# Substitutions in a nanobody against an HTH HARE-type domain-containing protein

The target is an HTH HARE-type domain-containing protein.

Target sequence: MIEEKILTEHPLGKSGKNISRHKYETIRQAMTEALRNKELTHTELMNQLNESLKGKFPDNISWYAETVKLDLEARKIIQRTDSKPQKYRLK

Starting nanobody sequence: EVQLVESGGGLVQAGGSLRLSCAASGFDVELNIMYWYRQAPGKQRVVVASITIFDDTTYSNSVKGRFTISRDNAKNTVYLQMNSLKPEDTAVYYCARYRFVPTGKEIHWGQGTQVTVSS

Predicted starting complex, target first:
Amino acid sequence: MIEEKILTEHPLGKSGKNISRHKYETIRQAMTEALRNKELTHTELMNQLNESLKGKFPDNISWYAETVKLDLEARKIIQRTDSKPQKYRLK
Amino acid sequence: EVQLVESGGGLVQAGGSLRLSCAASGFDVELNIMYWYRQAPGKQRVVVASITIFDDTTYSNSVKGRFTISRDNAKNTVYLQMNSLKPEDTAVYYCARYRFVPTGKEIHWGQGTQVTVSS
Repeated sequence: MIEEKILTEHPLGKSGKNISRHKYETIRQAMTEALRNKELTHTELMNQLNESLKGKFPDNISWYAETVKLDLEARKIIQRTDSKPQKYRLK
Repeated sequence: EVQLVESGGGLVQAGGSLRLSCAASGFDVELNIMYWYRQAPGKQRVVVASITIFDDTTYSNSVKGRFTISRDNAKNTVYLQMNSLKPEDTAVYYCARYRFVPTGKEIHWGQGTQVTVSS
């Protein structure tokens, strides 16, 4: 099997992570679906991803979710809000 | 409910052009990887073009340089501009949205639009 990889970005310019394209796209799609017409805190977002992927995703959901969240922030697909507590939304 | 509705097919002379449209509902084309496939008579459905959420495009070798995939996010619509058409481009063209799941991909298909290229 040839596993395609993607190098994730980081909003502060730090080194990203080189992860499976398929795992990246799985998390990215779940994350953008969770944020459709919504603003969610980090905890709310992680809970929704865990609910949708538990028992199915073959790796650490929280680690991948945090990695992809940073990537989508760097790519300006999602943004942080000024609210308290801080939330995330589609840009 | 996810729906994909293709339009713009028809009969065209070799060397001509057509623009296919795929109107989507139930999801945002901006946030999904979108594909055009085609199925020639008696053949399997094969990929023609794709566009990612980052506007990276890919094309099959048979259509490179002649076909262009694009999208209009405001209209939630994906396009396939087909130039320099050949009789071998005759097929039903399908718009598809890939939903990535942990175990693979789920594909949502449109109903297709017929393209017929006469010599």

All structures and binding outcomes described here are computed, and none has been measured.

## Step 1: arginine 99 to lysine

The nanobody's Arg99 (numbered sequentially along the chain) sits in CDR3, the third binding loop, where it rests against target Gln29 and forms a salt bridge with target Glu33. Lysine is predicted to improve binding and is carried forward.

Lys99 keeps the positive charge but loses the salt bridge and only grazes Gln29, so the contacts do not explain the gain.

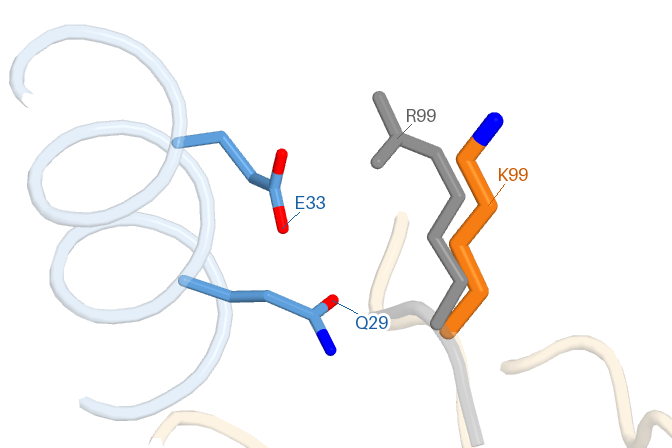
Arginine 99 to lysine, with the old side chain in gray, the new one in orange, and target Gln29 and Glu33 in blue. These views use one predicted model apiece and draw its polar contacts as dashes; the text follows the consensus of the predictions, so the two can differ.

## Step 2: aspartate 56 to glutamate

Asp56, in CDR2, has no lasting contact with the target. Lengthening it to glutamate leaves the prediction level with the best design so far, and aspartate stays. Glu56 finds no partner either, which probably explains why the extra carbon matters little.

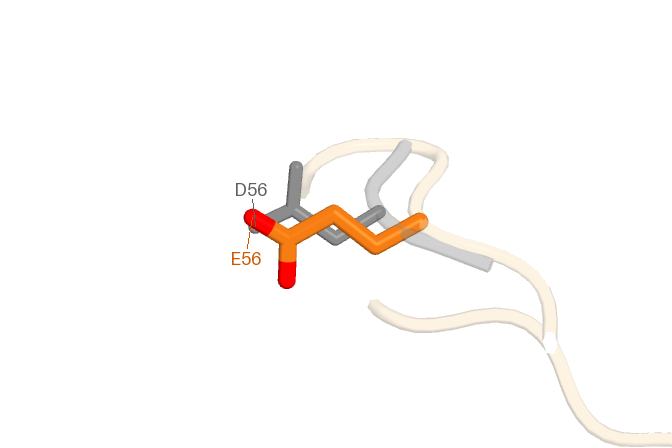
Aspartate 56 to glutamate, with no target residue near enough to draw.

## Step 3: glutamate 30 to arginine

This substitution reverses the charge of Glu30, a CDR1 residue without a stable target contact. Predicted binding is about the same, so glutamate remains. Arg30 hydrogen-bonds to the backbone of target Lys91, but that bond may do little more than replace one with water.

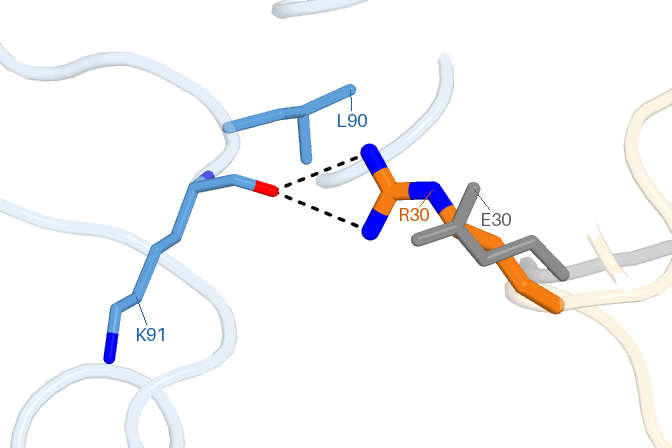
Glutamate 30 to arginine, beside target Leu90 and Lys91.

## Step 4: phenylalanine 100 to tyrosine

Phe100, in CDR3, lies against His22, Glu25 and Thr26 on a target helix, and its backbone hydrogen-bonds to target Gln29. Tyrosine comes out behind in the prediction and is dropped.

Tyr100 makes the same contacts, so they leave the loss unexplained. Its hydroxyl may be partly shielded from water without gaining a partner.

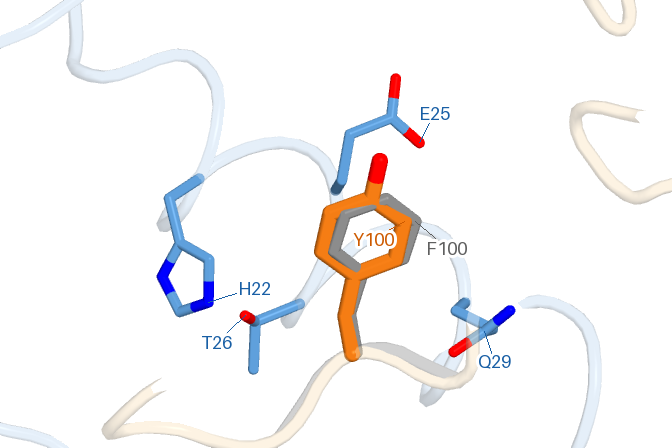
Phenylalanine 100 to tyrosine, with target His22, Glu25, Thr26 and Gln29.

## Step 5: phenylalanine 54 to aspartate

Phe54, in CDR2, leans on target Arg75 and Ile77. Exchanging its ring for a small acid makes no clear difference to predicted binding, and phenylalanine stays.

Asp54 holds no consistent contact, and nanobody Ile33 loses touch with target Glu25. The ring's contacts therefore seem dispensable, or their loss is offset in some unseen way.

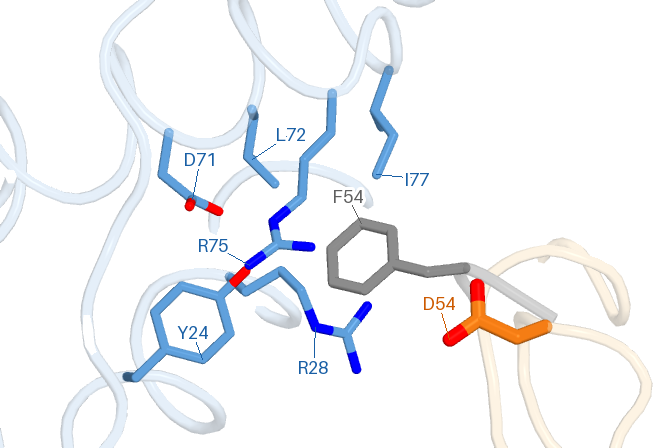
Phenylalanine 54 to aspartate, near target residues including Leu72, Arg75 and Ile77.

## Step 6: phenylalanine 54 to isoleucine

The same ring, against target Arg75 and Ile77, now gives way to a branched hydrocarbon. The substitution is computed to be unfavorable and is not kept.

Ile54 touches Ile77 but not Arg75. Lost contact alone cannot be the reason, since aspartate loses more at no evident cost. Isoleucine's branch next to the backbone may suit this loop poorly.

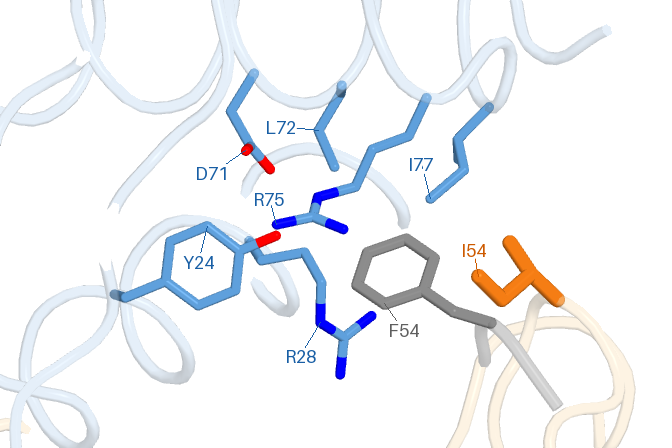
Phenylalanine 54 to isoleucine, near target residues including Arg75 and Ile77.

## Step 7: tyrosine 98 to isoleucine

Tyr98, in CDR3, hydrogen-bonds through its backbone to target Gln29. Isoleucine is predicted to weaken binding, so tyrosine remains.

The backbone bond survives, and nanobody Phe100 gains packing against Gln29. These contacts do not account for the decline, which may arise within the nanobody itself.

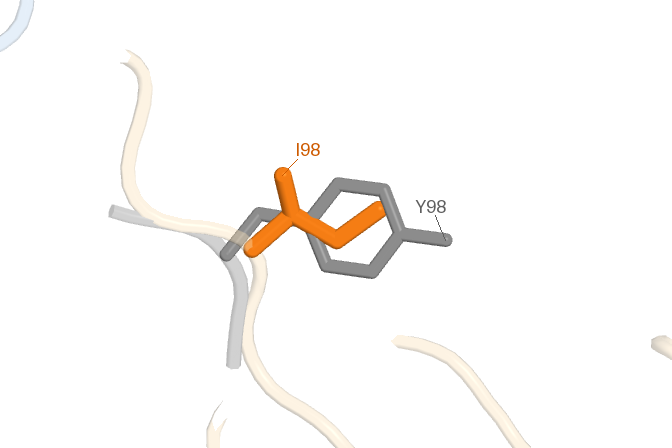
Tyrosine 98 to isoleucine, with no target residue close enough to show.

## Step 8: proline 102 to histidine

Pro102, in CDR3, nestles among target Thr26, Leu53, Lys56 and Phe57. Histidine is predicted to impair binding severely and is rejected.

The nanobody can no longer be placed on the target with confidence, so there are no new contacts to read. Proline's compact ring probably both fits this largely nonpolar site and stiffens the loop, as a larger, polar histidine would not.

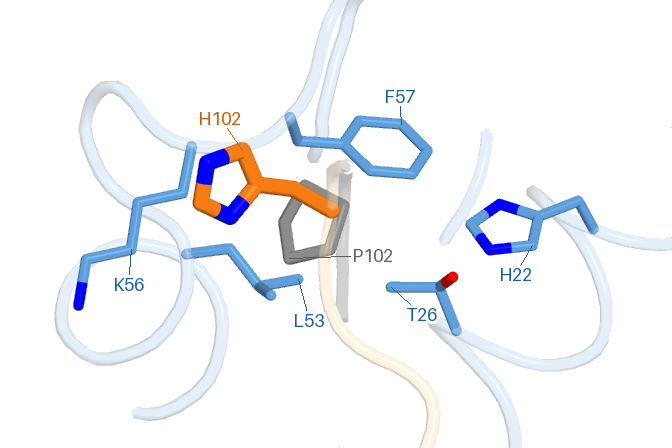
Proline 102 to histidine, with target His22, Thr26, Leu53, Lys56 and Phe57.

## Step 9: leucine 31 to alanine

Leu31, in CDR1, hydrogen-bonds through its backbone to target Arg28, and in the starting design it also touches target Thr32 and Leu90. Alanine scores far below the best design so far, and leucine stays.

No reliable binding arrangement emerges. Because alanine has the same backbone, the loss suggests that this position needs side-chain bulk.

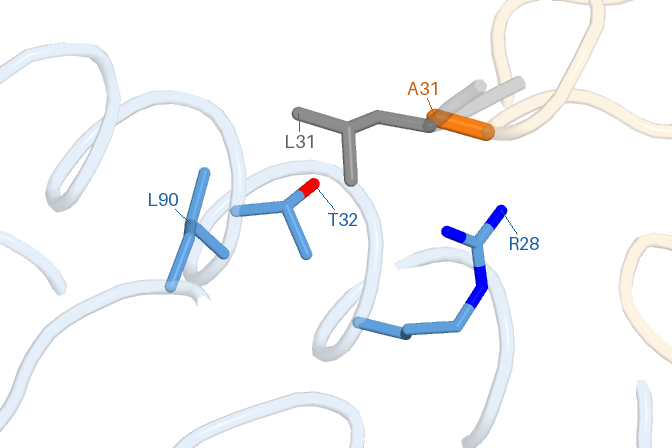
Leucine 31 to alanine, with target Arg28, Thr32 and Leu90.

## Step 10: phenylalanine 100 to threonine

A small polar side chain replaces the Phe100 ring that covers target His22, Glu25 and Thr26. It comes out far behind in the prediction and is discarded.

Thr100 still touches those residues, and nanobody Lys99 settles against target Gln29, but the backbones of positions 98 and 100 lose their bonds to Gln29. Nanobody Pro102 also parts from target Phe57, and Ile33 from target Glu25. The ring likely helps seat the whole loop.

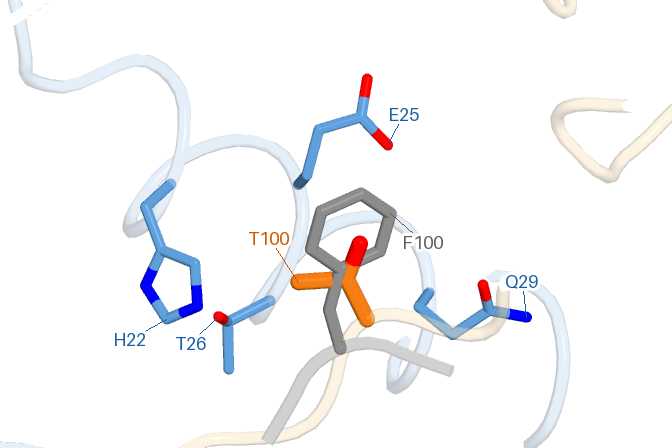
Phenylalanine 100 to threonine, with target His22, Glu25, Thr26 and Gln29.

## Step 11: glycine 104 to asparagine

Gly104, in CDR3, makes a backbone hydrogen bond to target His22. Asparagine is computed to be unfavorable, and glycine is retained.

The bond persists, and the backbone of nanobody Pro102 adds its own to His22. With no contact lost, the cost may be strain, since glycine allows backbone angles that other residues resist.

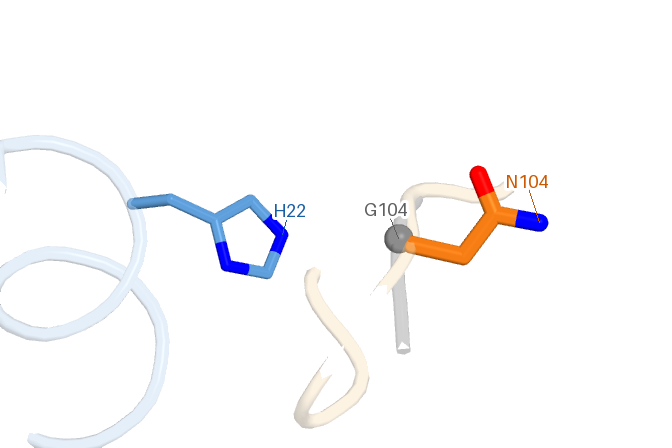
Glycine 104 to asparagine, beside target His22.

## Step 12: leucine 31 to tyrosine

Leu31, with its backbone bond to target Arg28, now becomes a larger aromatic residue. Tyrosine is predicted to strengthen binding and joins Lys99 in the best design so far.

Tyr31 keeps that bond, lies across target Thr32, Ile77 and Leu90, and hydrogen-bonds to the backbone of target Lys91, although nanobody Ile33 loses contact with target Glu25. The ring plausibly fills a mostly hydrophobic patch while its hydroxyl reaches a polar partner, which also fits alanine's poor showing.

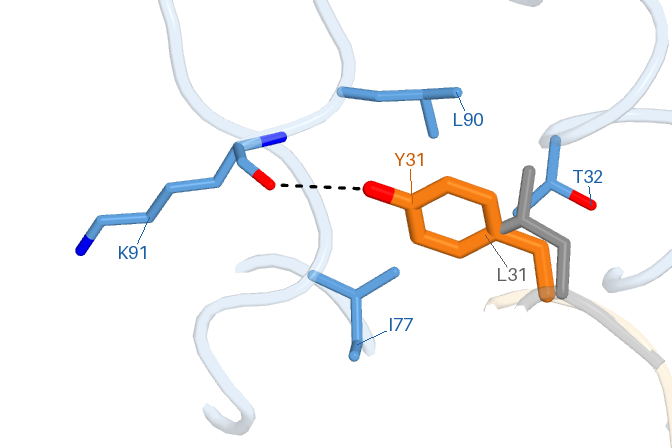
Leucine 31 to tyrosine, with target Thr32, Ile77, Leu90 and Lys91.

## Step 13: aspartate 56 to glutamate

With Tyr31 in place, Asp56 still lacks a regular target partner. Glutamate again leaves predicted binding essentially unchanged and is not adopted. It makes no lasting contact, as expected of a position outside the interface.

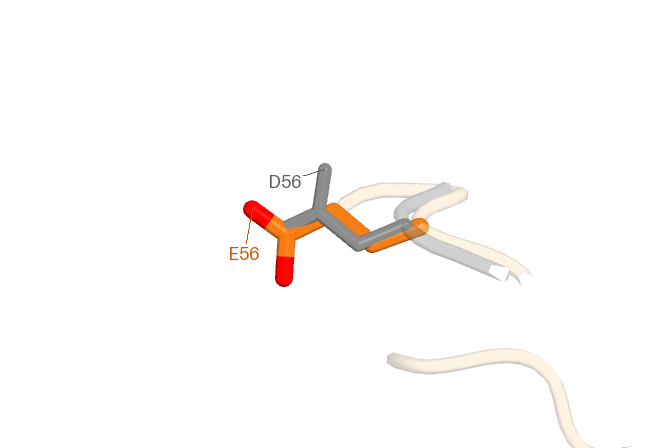
Aspartate 56 to glutamate, with no target residue within drawing distance.

## Step 14: glycine 104 to leucine

Gly104, bonded through its backbone to target His22, receives a hydrophobic side chain. Leucine scores below the best design so far and is dropped.

As with asparagine, the bond holds and nanobody Pro102 gains one to His22, but here Pro102 also loses contact with target Leu53. Polar and nonpolar replacements both fall behind, suggesting that glycine's size or flexibility is what matters.

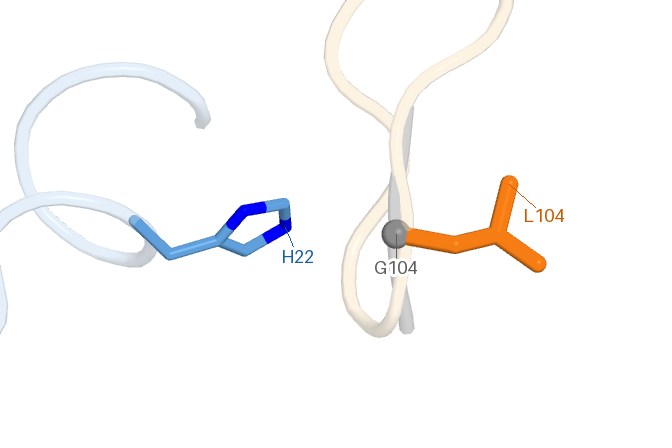
Glycine 104 to leucine, beside target His22.

## Step 15: tyrosine 98 to leucine

Tyr98 still meets target Gln29 through its backbone. Leucine comes out about even in the prediction, so tyrosine stays.

The bond remains, and nanobody Phe100 picks up contact with target His22. An aromatic ring seems unnecessary here. Leucine may fit better than isoleucine because it branches farther from the backbone, though the two are tested in different designs.

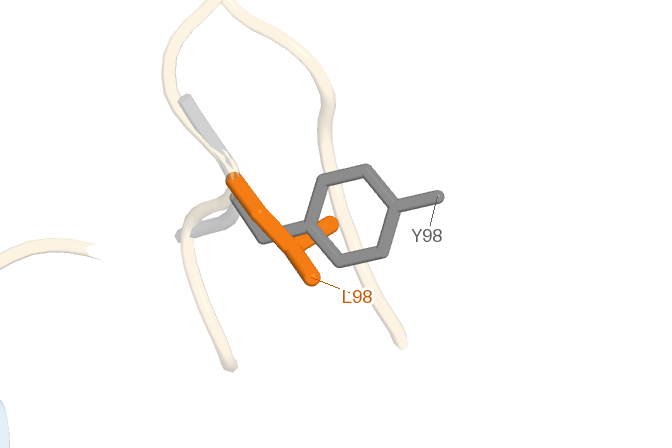
Tyrosine 98 to leucine, with no target residue near enough to appear.

## Step 16: valine 101 to tyrosine

Val101, in CDR3, hydrogen-bonds through its backbone to target His22. Tyrosine comes out ahead in the prediction and is carried forward.

The Tyr101 backbone bonds to both His22 and target Thr26. Elsewhere, nanobody Phe54 reaches target Leu72, and Lys99 forms a salt bridge with target Glu33. The gain probably reflects a better-seated nanobody more than direct contact by the new ring.

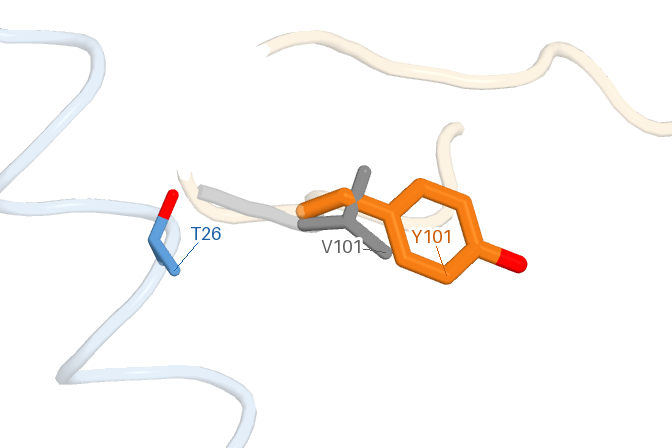
Valine 101 to tyrosine, beside target Thr26.

## Step 17: isoleucine 53 to threonine

Ile53, in CDR2, rests against target Arg28 and Ile77. Threonine is predicted to impair binding, and isoleucine remains.

Thr53 only brushes Arg28 and no longer reaches Ile77. It is likely too short and polar to cover that isoleucine and the hydrocarbon stem of the arginine.

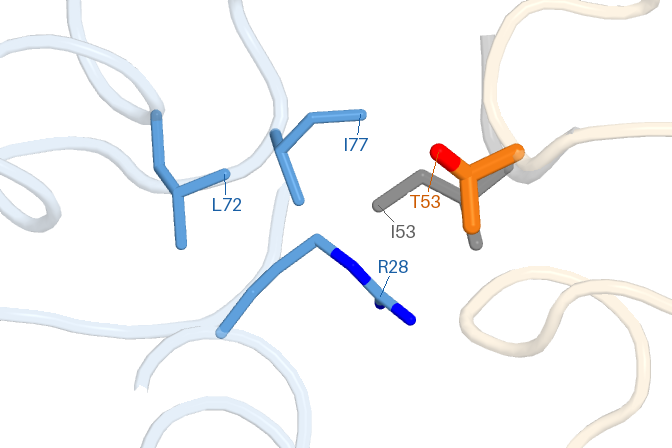
Isoleucine 53 to threonine, with target Arg28, Leu72 and Ile77.

## Step 18: asparagine 32 to glycine

Asn32, in CDR1, hydrogen-bonds to target Gln29. Removing its side chain is computed to be highly unfavorable, so asparagine is kept.

Gly32 has no stable contact, and the losses spread: nanobody Ile53 leaves target Ile77, Tyr98 loses its bond to Gln29, and Pro102 leaves target Leu53. Asn32 appears to help align all the binding loops, and glycine's flexibility may add to the disruption.

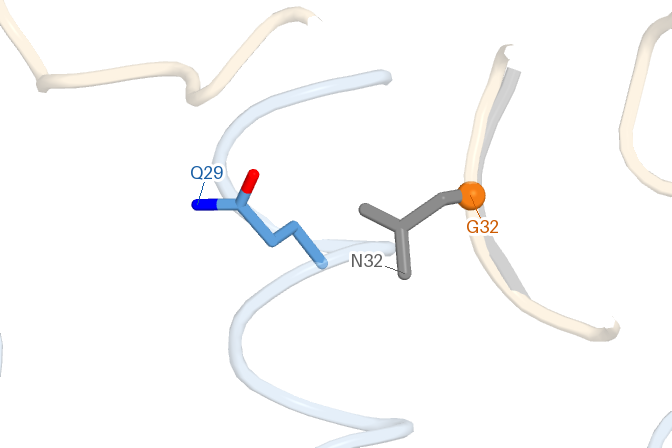
Asparagine 32 to glycine, beside target Gln29.

## The final design and what the target wants

The best design overall combines arginine 99 to lysine, leucine 31 to tyrosine and valine 101 to tyrosine. It scores far above the starting nanobody, and its interface is predicted with confidence.

Final sequence: EVQLVESGGGLVQAGGSLRLSCAASGFDVEYNIMYWYRQAPGKQRVVVASITIFDDTTYSNSVKGRFTISRDNAKNTVYLQMNSLKPEDTAVYYCARYKFYPTGKEIHWGQGTQVTVSS

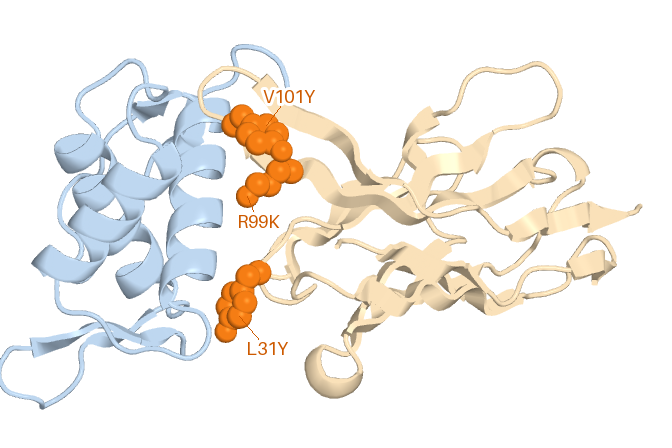
The final complex, with the target in pale blue, the nanobody in pale orange and the substituted side chains as orange spheres.

The predictions favor a nanobody that hydrogen-bonds along the target's helical face at His22, Thr26 and Gln29, using its CDR3 backbone and the Asn32 side chain. Within CDR3 they prefer phenylalanine at 100, tyrosine at 101, compact proline at 102 and glycine at 104. Around target Ile77 they favor a large aromatic residue with a hydroxyl at nanobody position 31 and hydrophobic isoleucine at 53. Modelled salt bridges join nanobody Lys99 to target Glu33 and the untested Asp28 to target Arg36.

Arginine at 30, aspartate at 54, glutamate at 56 and leucine at 98 are tolerated without predicted benefit. The predictions argue against shrinking nanobody positions 31, 32, 53 or 100, adding a hydroxyl to Phe100, placing histidine at 102, giving 104 a side chain, or using isoleucine at 54 or 98.